User: An enzyme's surface mixes aromatic rings, which favor nonpolar company, with polar groups that need new partners once water is displaced. How can a small helical binder satisfy both on the peptide methionine sulfoxide reductase MsrA from Nitrobacter winogradskyi?

The target sequence is: MTVSTERAVLAGGCFWGMQALLRRYPGVISTRVGYTGGDVPDATYRNHGDHAEAIEVNFDPTVTSYRQLLEFFFQIHDPTTEDRQGYDQGLSYRSAIFYTNEEQKRIAEETIAEIDASGLWPGYVVTDVEPAGPFWEAEPEHQDYLERVPNGYTCHFVRPNWKLPRKQDAGQTAAGGDR

The starting minibinder, 75 residues long, is: QNNEKDDEELMMLEYDLDAATGEFQAMQEQREKMKENPGGYDPEEFKEFEEAFEIFERQYQQAKQRVEEFLRRNQ

The two are predicted to dock like this:
């Protein structure tokens, strides 16, 4: 039996923490971490130039949507810090969405515009939106790191308040509060 | 070959510890700033911060323990 899948490629800082959270998101079928978005061929952990640390997510679009996946992505990392995530500084740790088709591009741009309009994040989104290019799979030691070392380093966690209101929720919130 | 795998494992454990140390130090600095400006944060913000602080503290201590255990096993 074949399952129809969609591929998303995302960068939000150290890929250990990104993988640990994204692998558990409903509808996610598989993940791998790697390097993408730069120019170095055959990229490795020690030599990946201007690639970002990234995660490739294959998901079941009948269970979740690309939009829902992006909303989770924006909940688990800070998309407002240029070339940095937590303690990790540099181009490797930038926020980026590598779209695989025009619909993904459109959804990414719409999601970012809604986030910026919401005022719920600590600043404006600096996430790059770029076409997906070659994805260089990271060394086996980097795959599933936090499954082997459950309390290993991560700066990724769900921020419950970094959540776009649905029209229904937004209307109810406005009716219930003065602000 | 085994030496390369041990070197790679140690490198990853040391990165884990270095990153956890840096994050915990940043949390400690932020905690001091919040204590110096108590009017700048409401009680819910402080509670959420303290919960995260405990998580990062434990992460740091366990990263340190993993490096120490690795070094002990490979003596």
């Amino acid at each position: 039996m074949t399952v129809s899948t969609e591929r998303a490629v995302l960068a939000g800082g150290c890929f250990w923490g990104m993988q640990a959270l994204l692998r558990r998101y409903p509808g996610v079928i598989s993940t791998r971490v790697g390097y993408t978005g730069g120019d170095v061929p055959d990229a490795t952990y020690r030599n990946h130039g201007d690639h970002a640390e990234a995660i490739e997510v294959n998901f079941d679009p009948t269970v979740t949507s690309y939009r829902q996946l992006l909303e989770f992505f924006f909940q688990i990392h800070d998309p407002t810090t240029e070339d940095r995530q937590g303690y990790d500084q540099g181009l490797s740790y930038r926020s980026a969405i590598f779209y695989t088709n025009e619909e993904q591009k459109r959804i990414a741009e719409e999601t970012i515009a809604e986030i910026d309009a919401s005022g719920l994040w600590p600043g404006y989104v600096v996430t790059d939106v770029e076409p997906a290019g070659p994805f260089w799979e990271a060394e086996p030691e980097h795959q599933d790191y936090l499954e082997r070392v459950p309390n290993g380093y991560t700066c990724h966690f769900v921020r419950p308040n970094w959540k776009l209101p649905r029209k229904q929720d937004a209307g109810q919130t406005a009716a219930g509060g003065d602000r | 070959q085994n030496n390369e795998k041990d070197d790679e494992e140690l490198m990853m454990l040391e990165y884990d510890l270095d990153a956890a140390t840096g994050e915990f130090q940043a949390m400690q600095e932020q905690r001091e700033k919040m204590k110096e400006n108590p009017g700048g944060y409401d009680p819910e913000e402080f509670k959420e911060f303290e919960e995260a602080f405990e998580i990062f503290e434990r992460q740091y201590q366990q990263a340190k323990q993993r490096v120490e255990e690795f070094l002990r096993r490979n003596q």

Expert: We can compare each variant of the binder with the working design, the best so far. All structures and binding effects here are computed, and none is measured.

User: What does M27A do?

Expert: Met27 is in the binder's first helix. The starting design has no reliable placement on the target, so its contacts are unknown. The variant ranks about the same, and trimming this side chain leaves the placement unresolved.

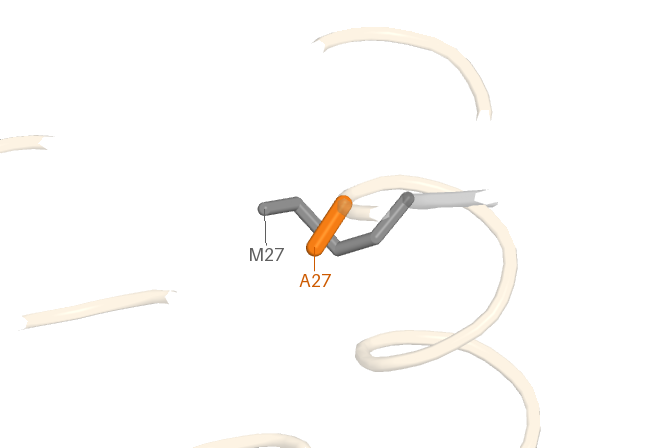
M27A has no target residue near enough to draw; close-ups show old side chains in gray, new ones in orange and target residues in blue. These views use one predicted model apiece and draw its polar contacts as dashes; only those that persist from model to model count as bonds in the text.

User: And Y15F?

Expert: Tyr15, also in the first helix, has no assignable partner. Removing its hydroxyl ranks lower. The binder's position stays uncertain, so contacts cannot explain why.

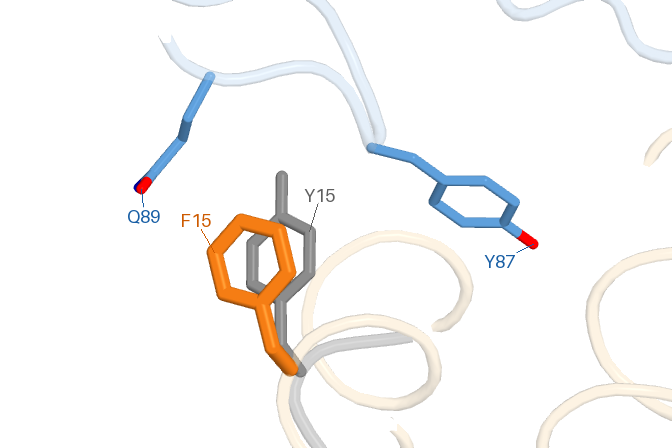
Y15F is superposed beside the target's Tyr87 and Gln89.

User: What about R66N?

Expert: Arg66 lies in the second helix, its partners likewise unknown. This variant ranks lower. Asparagine gives up length and positive charge, but there is no dependable interface to judge that against.

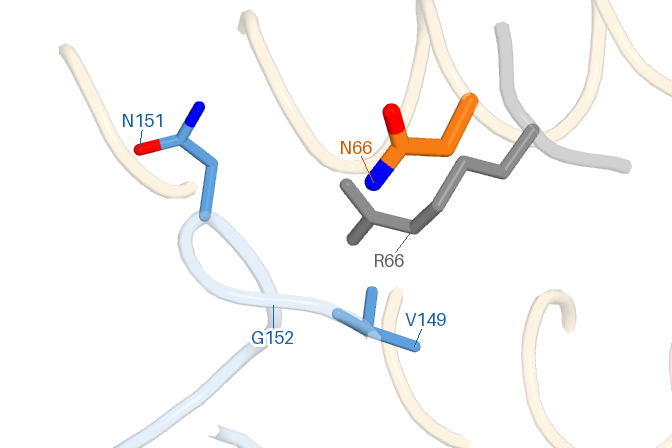
R66N appears with the target's Val149, Asn151 and Gly152.

User: Suppose G22L, F56Y and Q62N come together.

Expert: Gly22 is in the first helix, Phe56 and Gln62 in the second, all without established contacts. The combination ranks lower. It remains unplaced, and the three effects cannot be separated.

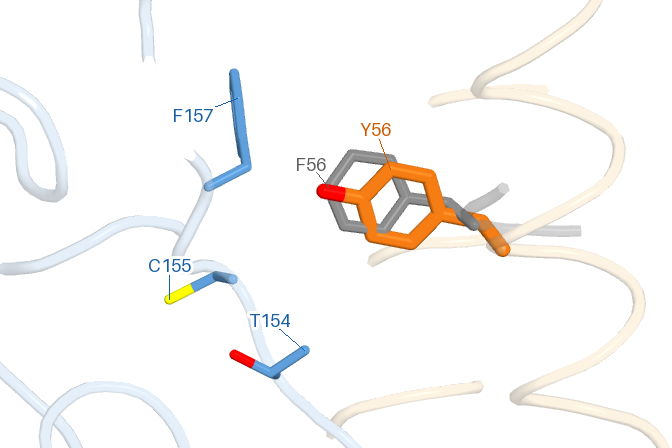
F56Y appears with the target's Thr154, Cys155 and Phe157.

User: How do A19Y, E23M and E48N fare?

Expert: Ala19 and Glu23 are a turn apart on the first helix and Glu48 is on the second, with no known partners. The result ranks lower. Adding a ring and removing two acids yields no trustworthy docking.

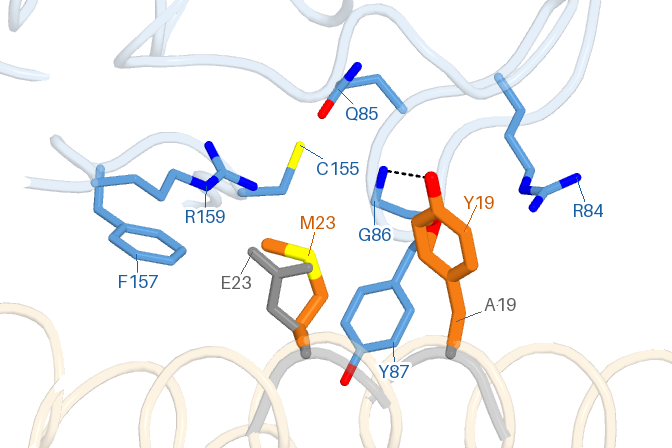
E23M and A19Y are superposed near the target's Tyr87, Cys155 and Phe157.

User: And Y15L, F56M and R66I?

Expert: These replace two rings and a positive charge, none with defined contacts, by flexible or branched nonpolar groups. The variant ranks lower, again without a clear binding mode to explain it.

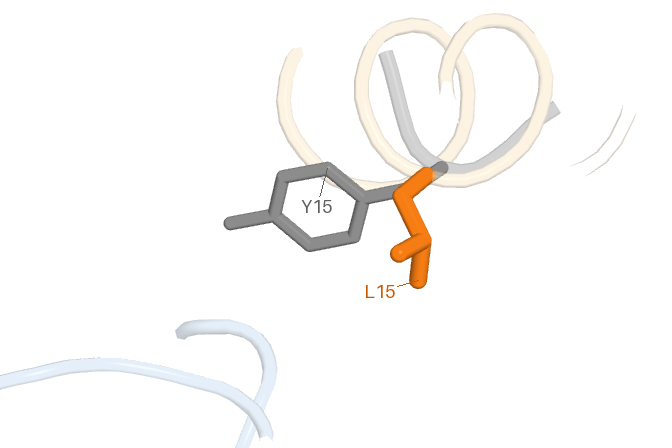
Y15L is shown in superposition, with no target residue close enough to draw.

User: What happens with D16E, E23D and F56L?

Expert: Asp16 and Glu23 in the first helix, like Phe56 in the second, cannot be assigned partners. This set ranks lower. Charge is conserved while side-chain shapes change, but the complex is too uncertain to suggest a cause.

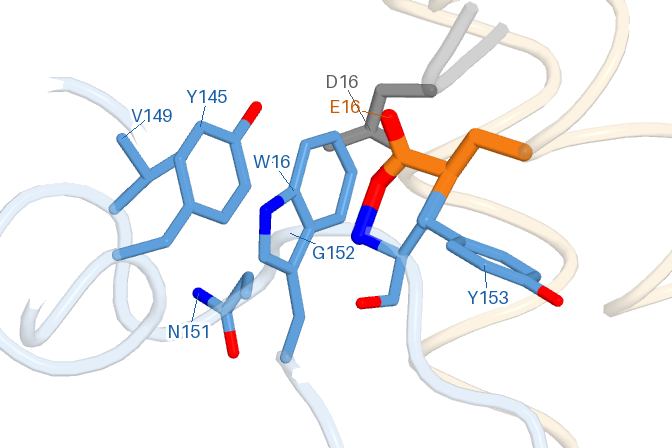
D16E appears with the target's Trp16, Tyr145 and Tyr153.

User: What of Y15E, A20P and F56W?

Expert: Tyr15, Ala20 and Phe56 are helical residues with undetermined contacts. The variant ranks lower and finds no settled position. Proline may disrupt the first helix, though its effect is not isolated.

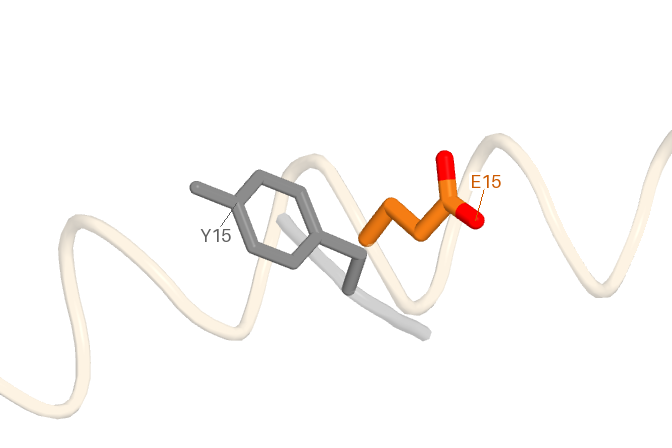
Y15E is shown in superposition, without any nearby target residue.

User: How about A19K, M27A and F56Y?

Expert: Ala19, Met27 and Phe56 have no established partners either. Together the substitutions rank far higher, and all three enter the working design.

There is now a credible interface. The binder's Lys19 lies against the target's Cys14 and Tyr153, forms a salt bridge with Asp88 and hydrogen bonds to Tyr93. The binder's Ala27 makes no lasting contact, and its Tyr56 only grazes the target's Phe157. Lysine plausibly suits this spot because its carbon chain covers nonpolar surface while its charged tip reaches polar partners. Still, no variant tests it alone.

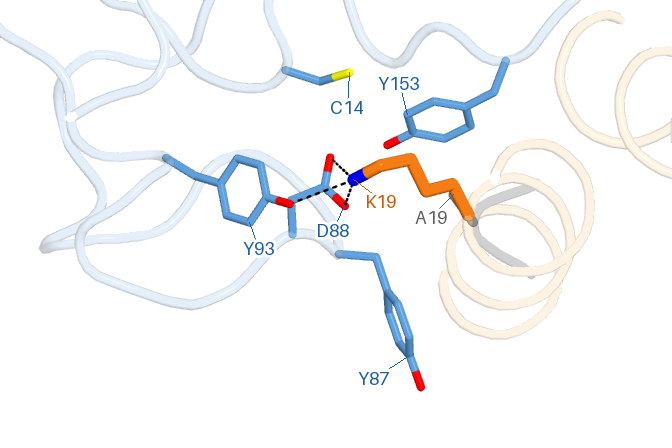
A19K appears with the target's Cys14, Tyr87, Asp88, Tyr93 and Tyr153.

User: What do E8R, D16Q and K19L do?

Expert: The binder's Glu8 sits near a like charge, the target's Glu141, and Lys19 has the contacts just described. The binder's Asp16 nestles among the target's Trp16, Tyr145, Gly152 and Tyr153, hydrogen bonding to Tyr145 and the Tyr153 backbone.

The variant ranks far lower, and its placement becomes unreliable. Any relief of repulsion at position 8 is probably outweighed by altering two polar anchors at once.

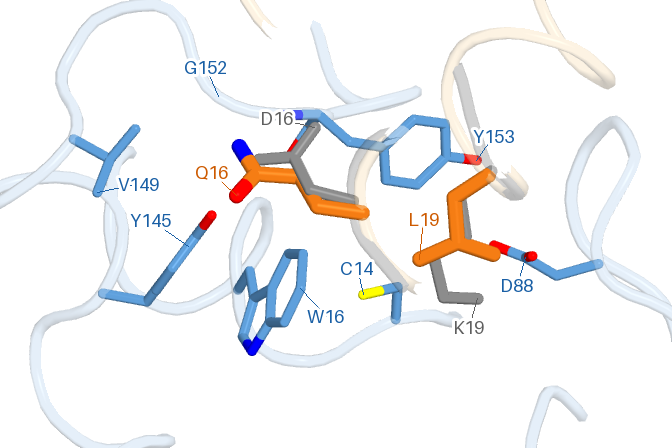
D16Q and K19L are superposed near the target's Trp16, Asp88, Tyr145 and Tyr153.

User: And R66E alone?

Expert: The binder's Arg66 rests on the target's Val149 and hydrogen bonds to the Asn151 backbone. Reversing its charge ranks far lower, with no dependable docking left. Glutamate is shorter and cannot donate that hydrogen bond, so a long donor probably suits this target loop.

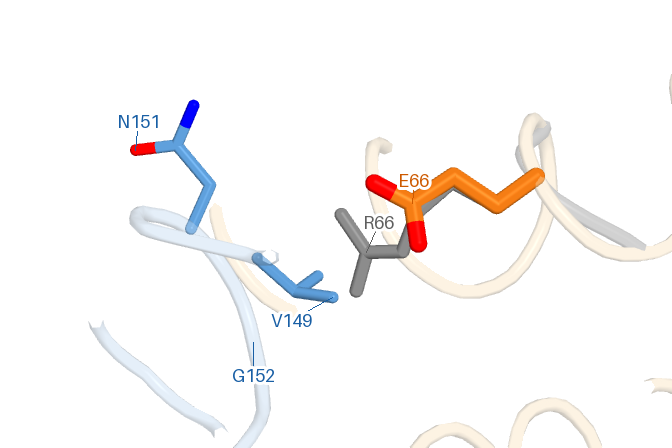
R66E is superposed beside the target's Val149, Asn151 and Gly152.

User: What about E8M, D16S and A52L?

Expert: Glu8 is still near the target's Glu141, Asp16 holds its hydrogen bonds, and Ala52 in the second helix has no persistent partner. This variant ranks lower.

Met8 meets the target's Glu141 and Leu52 its Phe157, but Ser16 keeps only the target's Trp16. The binder's Tyr15 trades hydrogen bonds with the target's Tyr45 and Tyr93 for one with Arg46, and the binder's Gln62 leaves the target's Asn151. The new packing apparently fails to repay these losses, perhaps chiefly the aspartate's bonds.

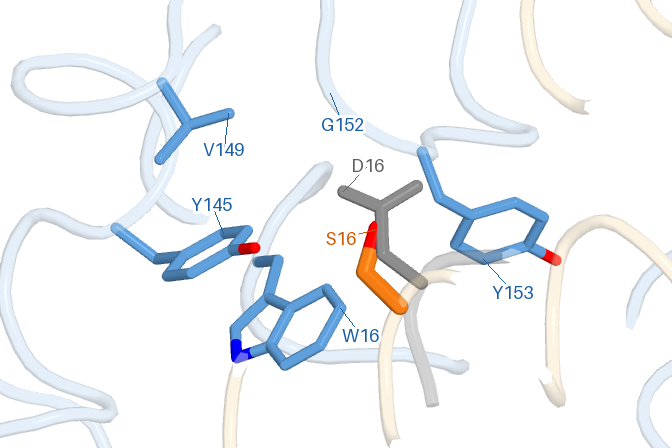
D16S appears with the target's Trp16, Tyr145, Gly152 and Tyr153.

User: What does L13Y change?

Expert: Leu13, in the first helix, just brushes the target's Tyr145. With tyrosine there the design ranks far higher, and it becomes the working design.

Tyr13 itself only skims the target's Tyr145 and Val149. Elsewhere, the binder's Met11 gains contact with the target's Glu141, Tyr15 with its His142, and Lys19 with its Trp16, while Tyr15 loses its hydrogen bonds to the target's Tyr45 and Tyr93. The larger ring may reseat the helix, since its own light contacts hardly explain the gain.

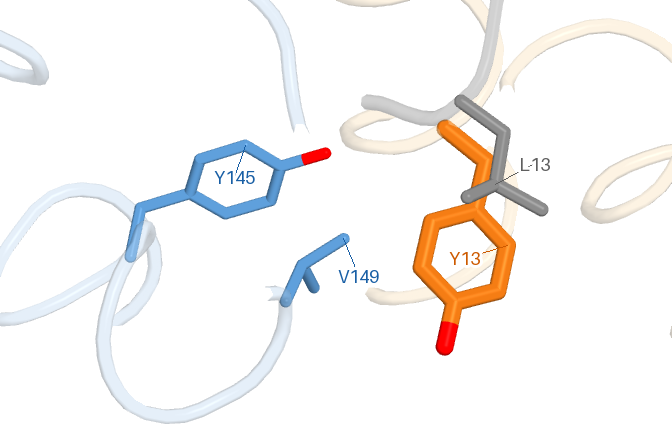
L13Y appears with the target's Tyr145 and Val149.

User: How do D16N, K33R and R58I compare?

Expert: The binder's Asp16 bonds to the target's Tyr145 and Tyr153, whereas Lys33 and Arg58 have no stable target contacts. The variant ranks far lower and loses its defined position. D16N is the likeliest cause, though not isolated: asparagine keeps the shape but removes the charge and swaps an acceptor oxygen for a donor group.

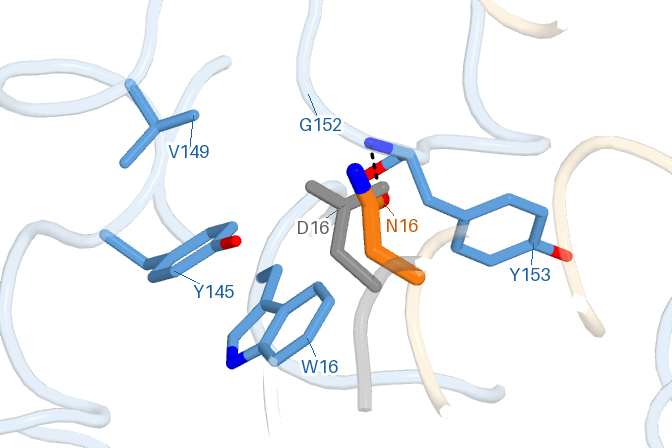
D16N appears with the target's Trp16, Tyr145, Gly152 and Tyr153.

User: And M12I, D16N and E51Y?

Expert: The binder's Met12 fits against the target's Trp16, Glu141, His142 and Tyr145. Asp16 sits a turn further along, and Glu51 has no regular partner. These substitutions rank far lower, leaving the docking unresolved. The recurrence of D16N strengthens the case for aspartate, although branching at position 12 could also contribute.

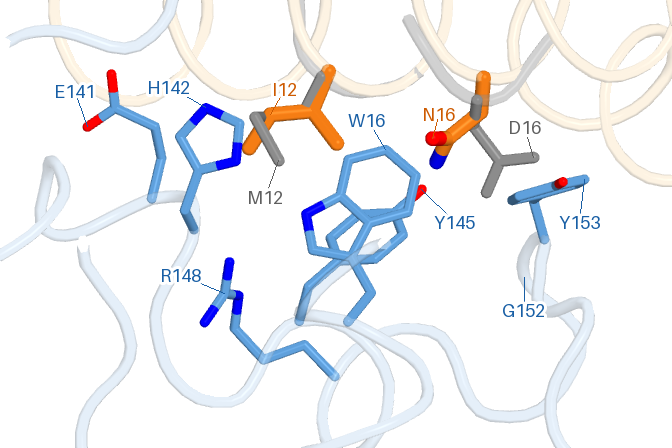
D16N and M12I are superposed near the target's Trp16, Glu141, His142, Tyr145 and Tyr153.

User: What happens with M12I, Y13L and G40D?

Expert: Met12 occupies that same patch, Tyr13 lightly meets the target's Tyr145 and Val149, and Gly40 is in the binder's loop without a lasting contact. The trio ranks far lower.

Ile12 keeps methionine's partners, Leu13 only grazes the target's Tyr145, and Asp40 stays uninvolved. The binder's Tyr15 regains its bond to the target's Tyr93, but Met11 loses the target's Glu141, Lys19 its Trp16, and Arg66 the bond to its Asn151. This largely undoes what L13Y brought, so the reversal may explain much of the drop.

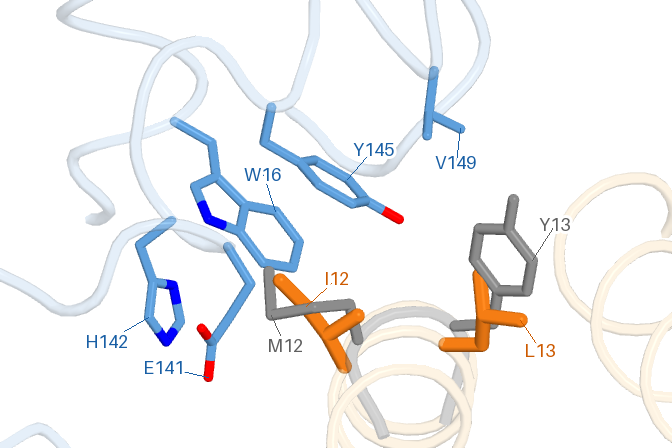
M12I and Y13L appear with the target's Trp16, Glu141, His142, Tyr145 and Val149.

User: What of M11D, E23A and R66M?

Expert: The binder's Met11 touches the target's Glu141, Glu23 lies along its Tyr87 and Tyr153, and Arg66 engages its Val149 and Asn151. This combination ranks far lower.

Asp11 loses its contact, possibly repelled by the glutamate. Ala23 reaches only Tyr87, and Met66 keeps Val149 without the hydrogen bond. The binder's Lys19 also slips off the target's Trp16. Any of these losses could contribute.

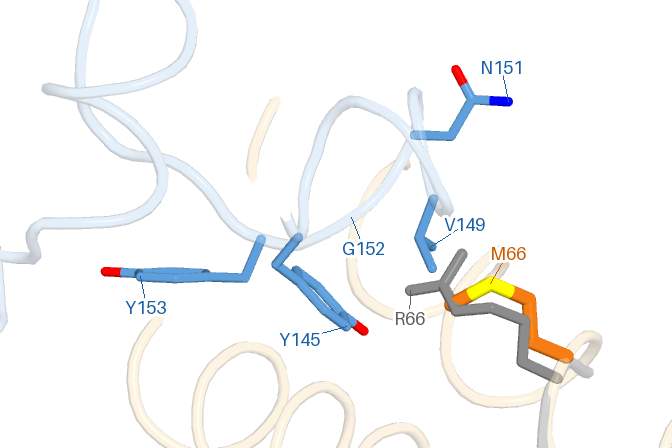
R66M appears with the target's Tyr145, Val149, Asn151, Gly152 and Tyr153.

User: How about Y15I, A26G and G40D?

Expert: The binder's Tyr15 contacts the target's Trp16, Tyr45 and His142, Ala26 rests on its Tyr87, and Gly40 has no steady partner. The variant ranks higher, and all three substitutions carry forward.

Ile15 keeps the target's Trp16 and Tyr45 but leaves His142, Gly26 only brushes Tyr87, and Asp40 still makes no lasting contact. A compact nonpolar group may fit better between the target's rings, but the contacts do not explain the gain or single out a substitution.

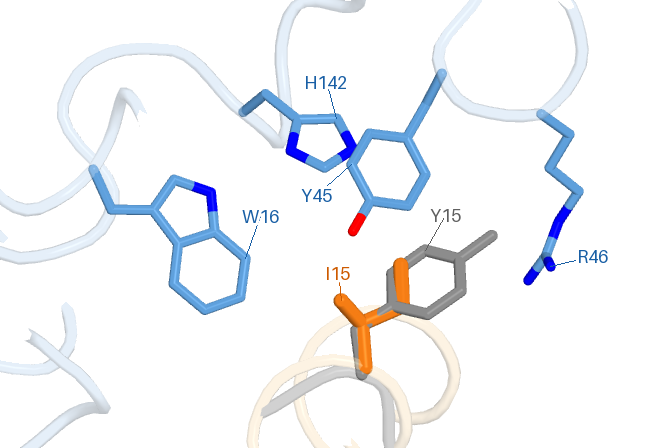
Y15I appears with the target's Trp16, Tyr45, Arg46 and His142.

User: Which design is best overall, and what does this target want?

Expert: That variant is the best, ranking far higher than the start with a confidently predicted interface. It carries L13Y, Y15I, A19K, A26G, M27A, G40D and F56Y.

Its sequence is: QNNEKDDEELMMYEIDLDKATGEFQGAQEQREKMKENPGDYDPEEFKEFEEAFEIYERQYQQAKQRVEEFLRRNQ

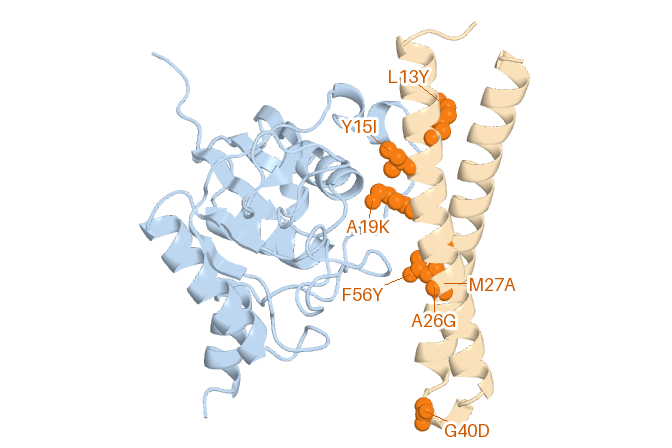
The final complex shows the target in pale blue and the binder in pale orange, with side chains that differ from the start as orange spheres.

The predictions favor a first helix that sets polar anchors among nonpolar side chains. The binder's Asp16 accepts hydrogen bonds from the target's Tyr145 and Tyr153 backbone. The binder's Lys19 lies against the target's Cys14, Trp16 and Tyr153 and bonds to Tyr45 and Tyr93, although its earlier salt bridge is absent from the final model. Around these anchors, the binder's Met11, Met12 and Ile15 cover the target's Trp16, Tyr45 and the helix bearing Glu141. Tyrosine is preferred to leucine at binder position 13, and Glu23 has the length to span the target's Tyr87 and Tyr153.

On the second helix, the models favor arginine at 66, a long donor that reaches the target's Val149 and Asn151. The binder's Tyr56, Gln59 and Gln62 add support at the target's Tyr87, Thr154 backbone and Asn151, respectively.

The clearest thing to avoid is an acid at binder position 66. With less certainty, because the substitutions came in groups, the predictions also disfavor replacing Asp16 even with a close relative, making position 19 nonpolar, shortening Glu23, or putting an acid at 11 beside the target's Glu141.